Interviewer: What surface of the target does this nanobody cover?

Designer: A mostly helical face of an ACB domain-containing protein, where leucines and tyrosines lie among lysines and an aspartate, together with a largely hydrophobic loop.

Interviewer: The target sequence is: MSQEFNKAAEDVKNLNTTPSDNDLLELYSLYKQATVGDCNTDKPGFLDFKGKAKWEAWNNRKGMSQSDAEAAYVAKAHALVAAVGLKA

The starting nanobody is: QVQLVESGGGLVQPGGSLRLSCAASGFTFSDHWMNWVRQPPGKGLEWVSGISLDSSLITYADSVEGRFTIIRDNDKKMVYLQMTSLKTEDTAVYYCAREKGGILDDDEDDLEVEGQGTQVTVSS

The predicted pose of the binder on its target:
């Protein structure tokens, strides 16, 4: 993964304001698509509500190249940093 | 220390209503997805409902959809379960449960039951 990607991954955990659930799921899905590629796990069981939401977000990225996912992740992270800033 | 305190259970007739409350302390409540789970007599835990940080994602087990409503109040650190049209099959100890990790954490796993629960009994 690029240095830009690694920095973006660090920055999103250090935002001044917690992003919305949809922004967090977008970041998660792009991270997995960039680092692993297409979703390759089975849908989680019924007792795992958060896991199901994360799996669906990742699975919906099927077909997106790892490089495109990396670029989209970095772009999303930069937008969030521009919107709310990083913690001191 | 983490605390989740459930209340509002009781004995109710079929078709009745109850509202369960869950008071949270000892952690940053607004950073955790929250759930209701239940344990019927002699059975294991069943997932009932879940709610995301900002309430934009809410889901229900098929058996309670249309009858139960989950609500969270991040300012008061509360989760509620409004139950209507109760059935004898809803008899259980009800627990609220937090998701331990955040969405961005890849290694988060199961829900944890941390409170004593509140008994709901639906009987004629």
């Amino acid at each position: 993964m690029s240095q830009e990607f690694n920095k973006a991954a660090e920055d999103v955990k250090n935002l001044n304001t917690t992003p919305s659930d949809n922004d967090l799921l977008e970041l998660y899905s792009l991270y997995k698509q960039a680092t692993v590629g297409d979703c390759n796990t089975d849908k989680p069981g019924f007792l795992d509500f958060k896991g199901k939401a994360k799996w669906e977000a990742w699975n919906n990225r099927k077909g997106m190249s790892q490089s495109d996912a990396e670029a989209a992740y970095v772009a999303k992270a930069h937008a969030l940093v521009a919107a709310v800033g990083l913690k001191a | 220390q983490v605390q989740l305190v459930e209340s509002g259970g009781g004995l109710v007739q079929p078709g009745g209503s109850l509202r369960l409350s869950c008071a949270a302390s000892g952690f940053t409540f607004s950073d955790h997805w929250m759930n209701w789970v239940r344990q019927p007599p002699g059975k294991g835990l069943e997932w009932v409902s879940g709610i995301s940080l900002d309430s934009s994602l809410i889901t229900y087990a098929d058996s309670v959809e249309g009858r139960f409503t989950i609500i969270r109040d991040n300012d008061k650190k509360m989760v509620y379960l409004q139950m209507t049209s109760l059935k004898t099959e809803d008899t259980a100890v009800y627990y609220c449960a937090r998701e331990k990790g955040g969405i961005l954490d890849d290694d988060e796993d199961d829900l944890e039951v941390e409170g004593q629960g509140t008994q709901v009994t639906v009987s004629s």

How should I read the trials?

Designer: Each is compared with the parent, the best design so far. Every structure, and every gain, loss or tie, is a computational estimate rather than a measurement. Numbering is sequential along each chain, with no antibody scheme.

Interviewer: The first trial makes I103→L, L104→D and D106→E. Binder I103 rests on target L24 and L25, L104 on target L24, L27 and Y28, and D106 pairs with target K32. Does this cost us binding?

Designer: Yes, a loss is predicted. No reliable pose emerges, but burying an aspartate among hydrophobic residues is a plausible cause.

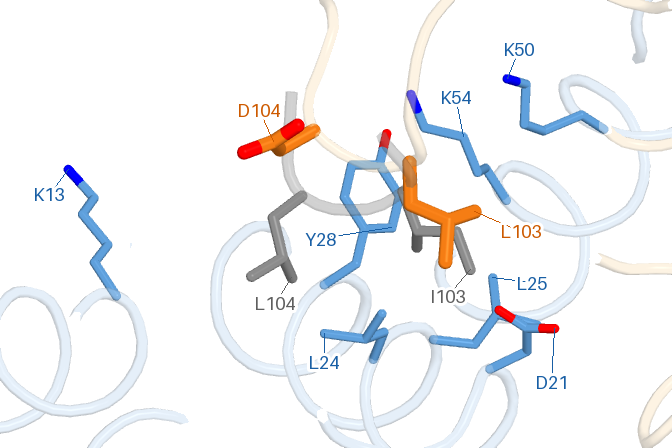
I103→L and L104→D near target L24, L25 and Y28, with old side chains gray, new ones orange and target residues blue. Throughout, dashed lines are the polar contacts of just the one model drawn; the text follows the consensus of the predictions, so the two can differ.

Interviewer: Binder S52 hydrogen-bonds to target D21, while G102 grazes target K50 and K54, and D109 grazes target D48. Is combining S52→D, G102→R and D109→E deleterious?

Designer: Yes, severely so in the prediction, and the binder cannot be placed with confidence. An acid facing target D21 may be repelled, though the arginine could also contribute.

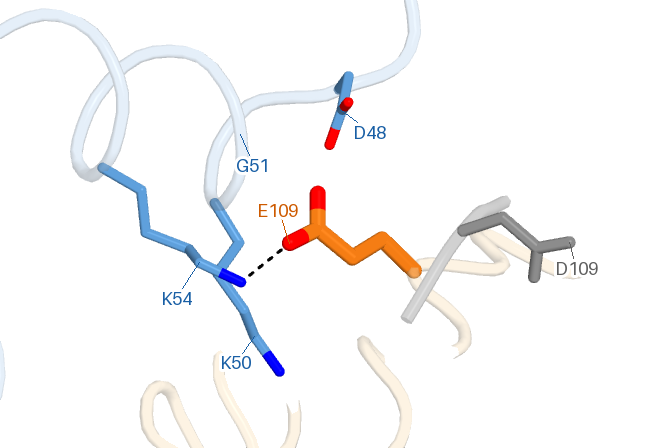
D109→E near target D48, K50 and K54.

Interviewer: Do S52→E, I103→Y and D105→L weaken binding? Besides the contacts already mentioned, binder I103 and D105 make backbone hydrogen bonds to target K54.

Designer: Yes, predicted binding falls sharply. Without a trustworthy pose, I can only suspect another acid beside target D21, or crowding by the tyrosine.

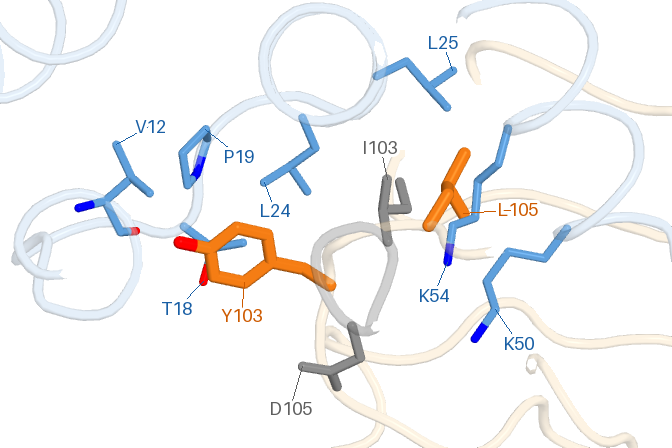
I103→Y and D105→L, laid onto the parent's pose, near target V12, L24, L25 and K54.

Interviewer: Consider D105→Y alone, at that backbone contact with target K54. Is it worth it?

Designer: Not for binding; little change is expected. The backbone bond survives, and the tyrosine reaches target K13, Y31 and the backbone of A9. Target Y28 gains contact with binder D106 but loses L104, so the changes may cancel.

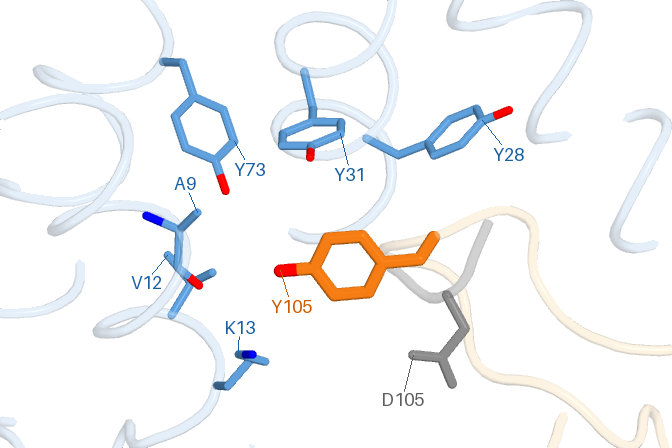
D105→Y near target A9, K13 and Y31.

Interviewer: Binder L111 only brushes target L47. Is L111→V better, worse or the same as the parent?

Designer: The same, as modelled. Valine stays equally peripheral, and new contacts elsewhere, including a salt bridge from binder D109 to target K54, bring no evident benefit.

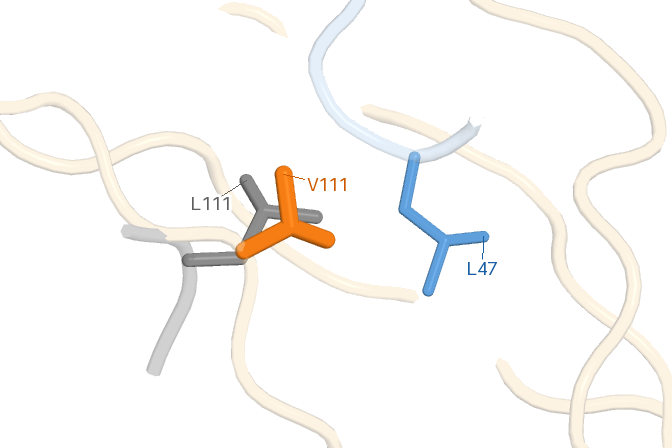
L111→V beside target L47.

Interviewer: Does D109→E alone cost us anything? The aspartate hardly reaches target D48.

Designer: No cost; predicted binding holds. Glutamate forms a salt bridge with target K50 but also approaches D48, so repulsion may offset attraction. That points to S52→D or G102→R in the earlier loss.

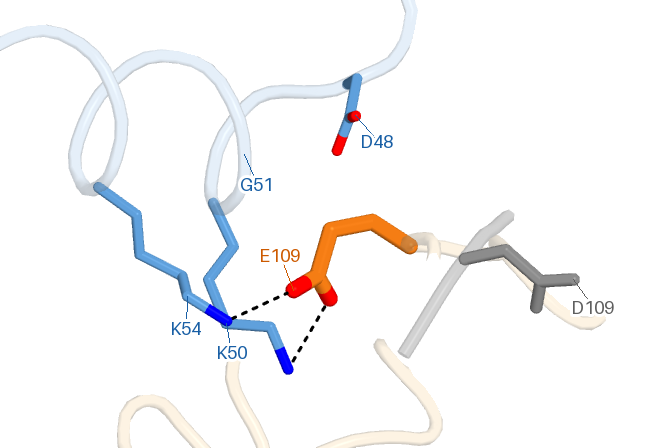
D109→E near target D48, K50, G51 and K54.

Interviewer: Binder D31 skims target T18. Is D31→L deleterious?

Designer: No, it is computed to be neutral. Leucine settles against T18, but this contact at the rim apparently adds little.

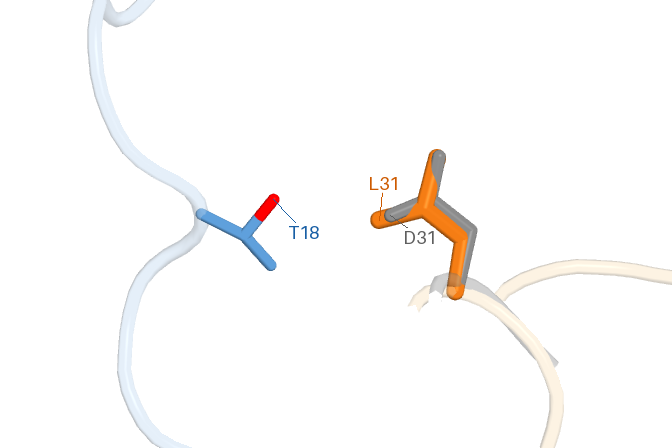
D31→L beside target T18.

Interviewer: Does L111→I, at that glancing contact with target L47, weaken binding?

Designer: No, modelled binding looks unaffected. Isoleucine sits against L47 and binder D109 pairs with target K54, seemingly without much benefit. The starting design remains the parent.

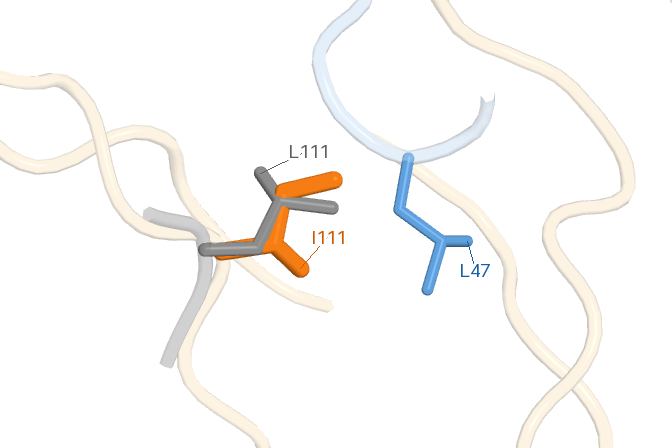
L111→I beside target L47.

Interviewer: What about I103→V, where isoleucine lies on target L24 and L25 and bonds through its backbone to K54? Worth it?

Designer: Probably, yes. A gain is predicted, and this becomes the parent. Valine keeps those contacts and also nestles against target Y28, K50 and K54. It is branched like isoleucine but one carbon smaller, which may let the loop seat more closely.

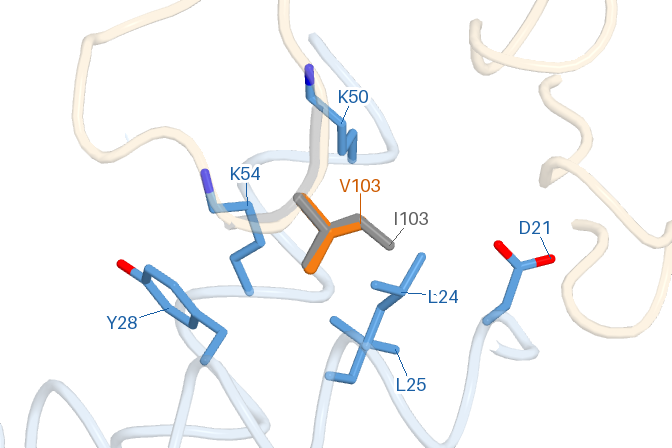
I103→V among target L24, L25, Y28, K50 and K54.

Interviewer: In this parent, binder L111 still just grazes target L47. Is L111→I better, worse or the same here?

Designer: About the same, by prediction. Isoleucine scarcely reaches L47 either, which may be why.

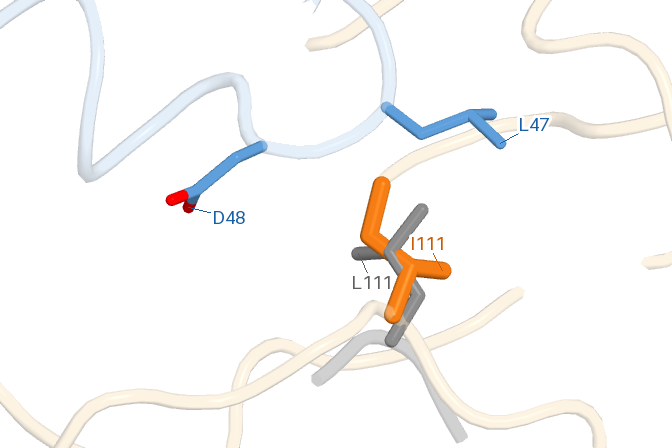
L111→I near target L47 and D48.

Interviewer: Do I58→T, T59→V and G101→Q cost us binding? Binder I58 has no lasting target contact, T59 leans on target F49, and G101 makes a backbone bond to target K50.

Designer: Yes, binding is predicted to drop. Those contacts persist, so they don't explain it. Losing glycine might strain the loop, but the mutations aren't separated.

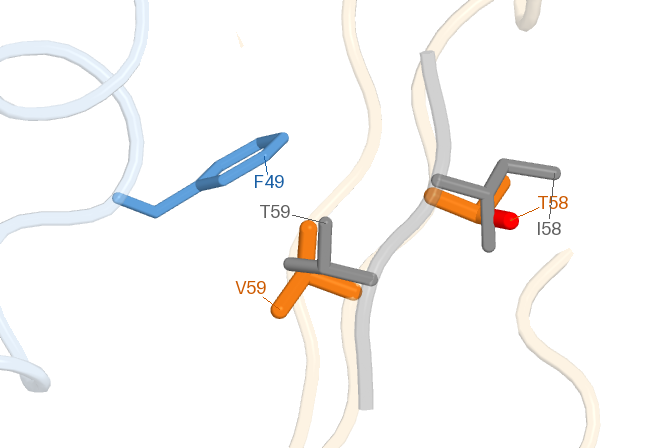
T59→V and I58→T with target F49.

Interviewer: Binder D106 forms a salt bridge with target K32, while D110 and E112 have no stable partner on the target. Is combining D106→E, D110→G and E112→D deleterious?

Designer: No, it is predicted to be advantageous, and all three carry forward. Glutamate keeps the bridge, and binder D109 gains one to target K54. Glycine may help this acidic loop bend toward the lysines, though no single mutation can take the credit.

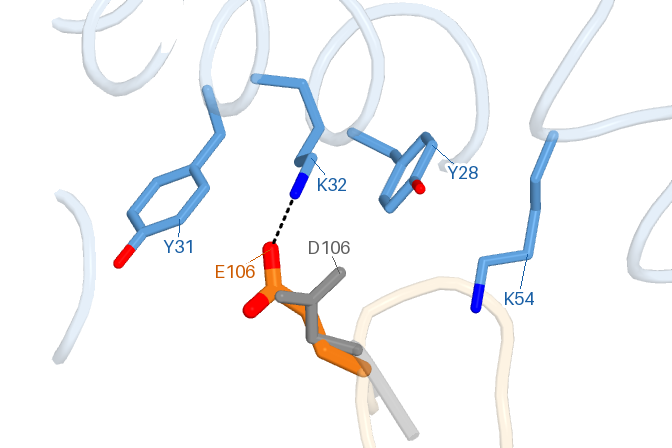
D106→E near target Y28, Y31, K32 and K54.

Interviewer: Binder L57 lightly touches target D21, L25 and F49. Does L57→I weaken binding?

Designer: No, computed binding looks unchanged. Isoleucine rests on F49, apparently too modest a change to displace the parent.

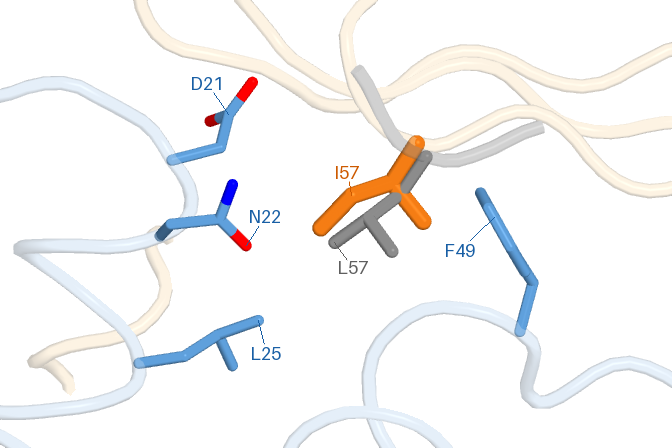
L57→I near target D21, L25 and F49.

Interviewer: Are L53→N, G101→W and V103→F worth making? Binder L53 and G101 make backbone bonds to target D21 and K50 respectively, and V103 fits against target L24, L25, Y28 and K54.

Designer: Probably not; binding is predicted to fall steeply. Asparagine adds a hydrogen bond to D21, and both aromatic rings reach target L24. However, binder positions 101, 103 and 105 lose their backbone bonds, and L104 leaves target L24 and Y28. The added bulk probably pushes the loop out of place.

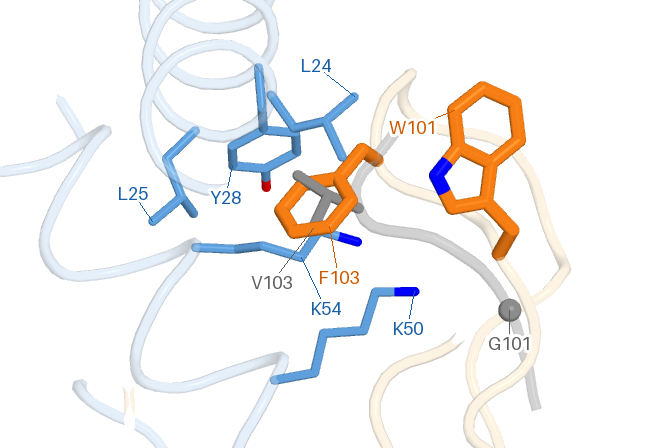
V103→F and G101→W near target L24, L25, Y28, K50 and K54.

Interviewer: Binder D31, S56 and L57 make only faint contacts, around target T18, D21, N22 and F49. With D31→E, S56→A and L57→I, is the variant better, worse or the same?

Designer: The same, as predicted, so the parent stays. Isoleucine again meets F49 and the other two remain marginal, suggesting tolerant positions.

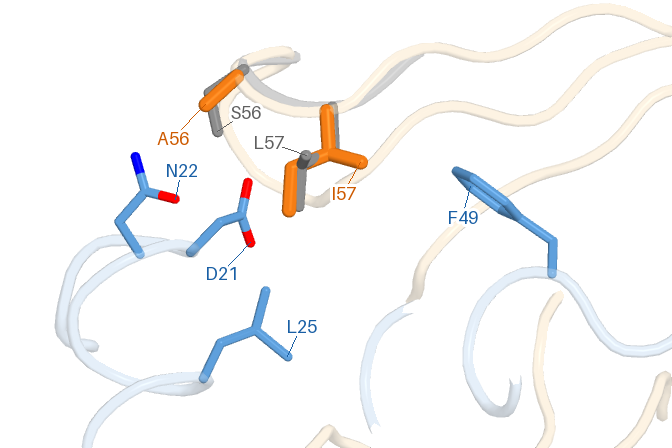
L57→I and S56→A near target D21, N22 and F49.

Interviewer: Does L111→I cost anything in the current parent, where leucine still just skims target L47?

Designer: No, it gains predicted binding and is kept. Its own contact stays slight. Elsewhere, binder L57 meets target F49, D109 meets target G51, and K100 replaces G101 in backbone bonding to target K50. Since this mutation is neutral in earlier parents, its benefit may depend on the altered loop around it.

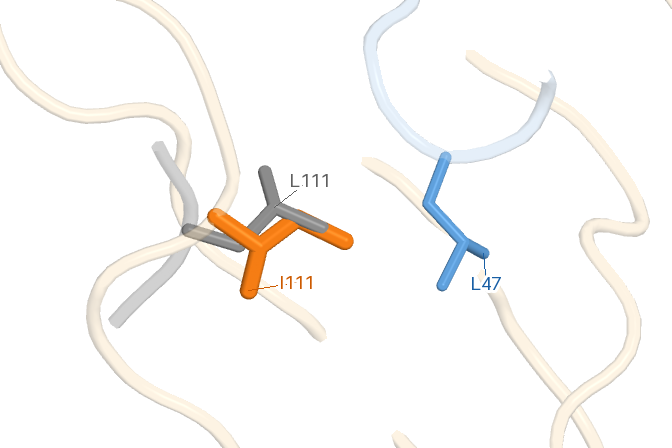
L111→I beside target L47.

Interviewer: Which design comes out best overall?

Designer: The one carrying I103→V, D106→E, D110→G, L111→I and E112→D. It is predicted to bind far better than the start, with a confidently modelled interface.

Its sequence is: QVQLVESGGGLVQPGGSLRLSCAASGFTFSDHWMNWVRQPPGKGLEWVSGISLDSSLITYADSVEGRFTIIRDNDKKMVYLQMTSLKTEDTAVYYCAREKGGVLDEDEDGIDVEGQGTQVTVSS

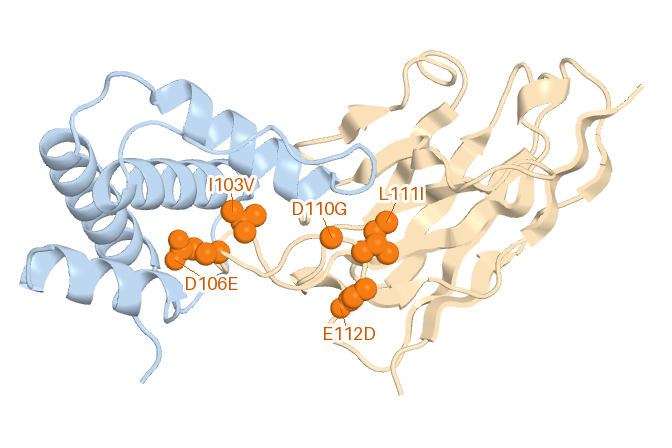
The whole final complex, with the target pale blue, the binder pale orange and side chains that differ from the start as orange spheres.

Interviewer: So what does this target want from a binder?

Designer: The predictions favor aliphatic side chains on the patch around target L24 and Y28: a compact valine at binder 103, with leucine retained at 104. Binder W33, W47, L57 and T59 cover target F49 and its neighbors, while S52 and the backbones of L53 and D54 hold target D21.

They also favor acids facing the target's lysines, with binder E106 at K32 and D109 at K50 and K54, in a loop whose backbone bonds to those last two residues. Binder G110, I111 and D112 may help shape that loop. Extra contacts from binder positions 31, 57 and 105 offer little.

The changes to avoid appear to be acids at binder 52 or 104 and bulky side chains at 101 through 103, though each of those warnings rests on mutations made in combination.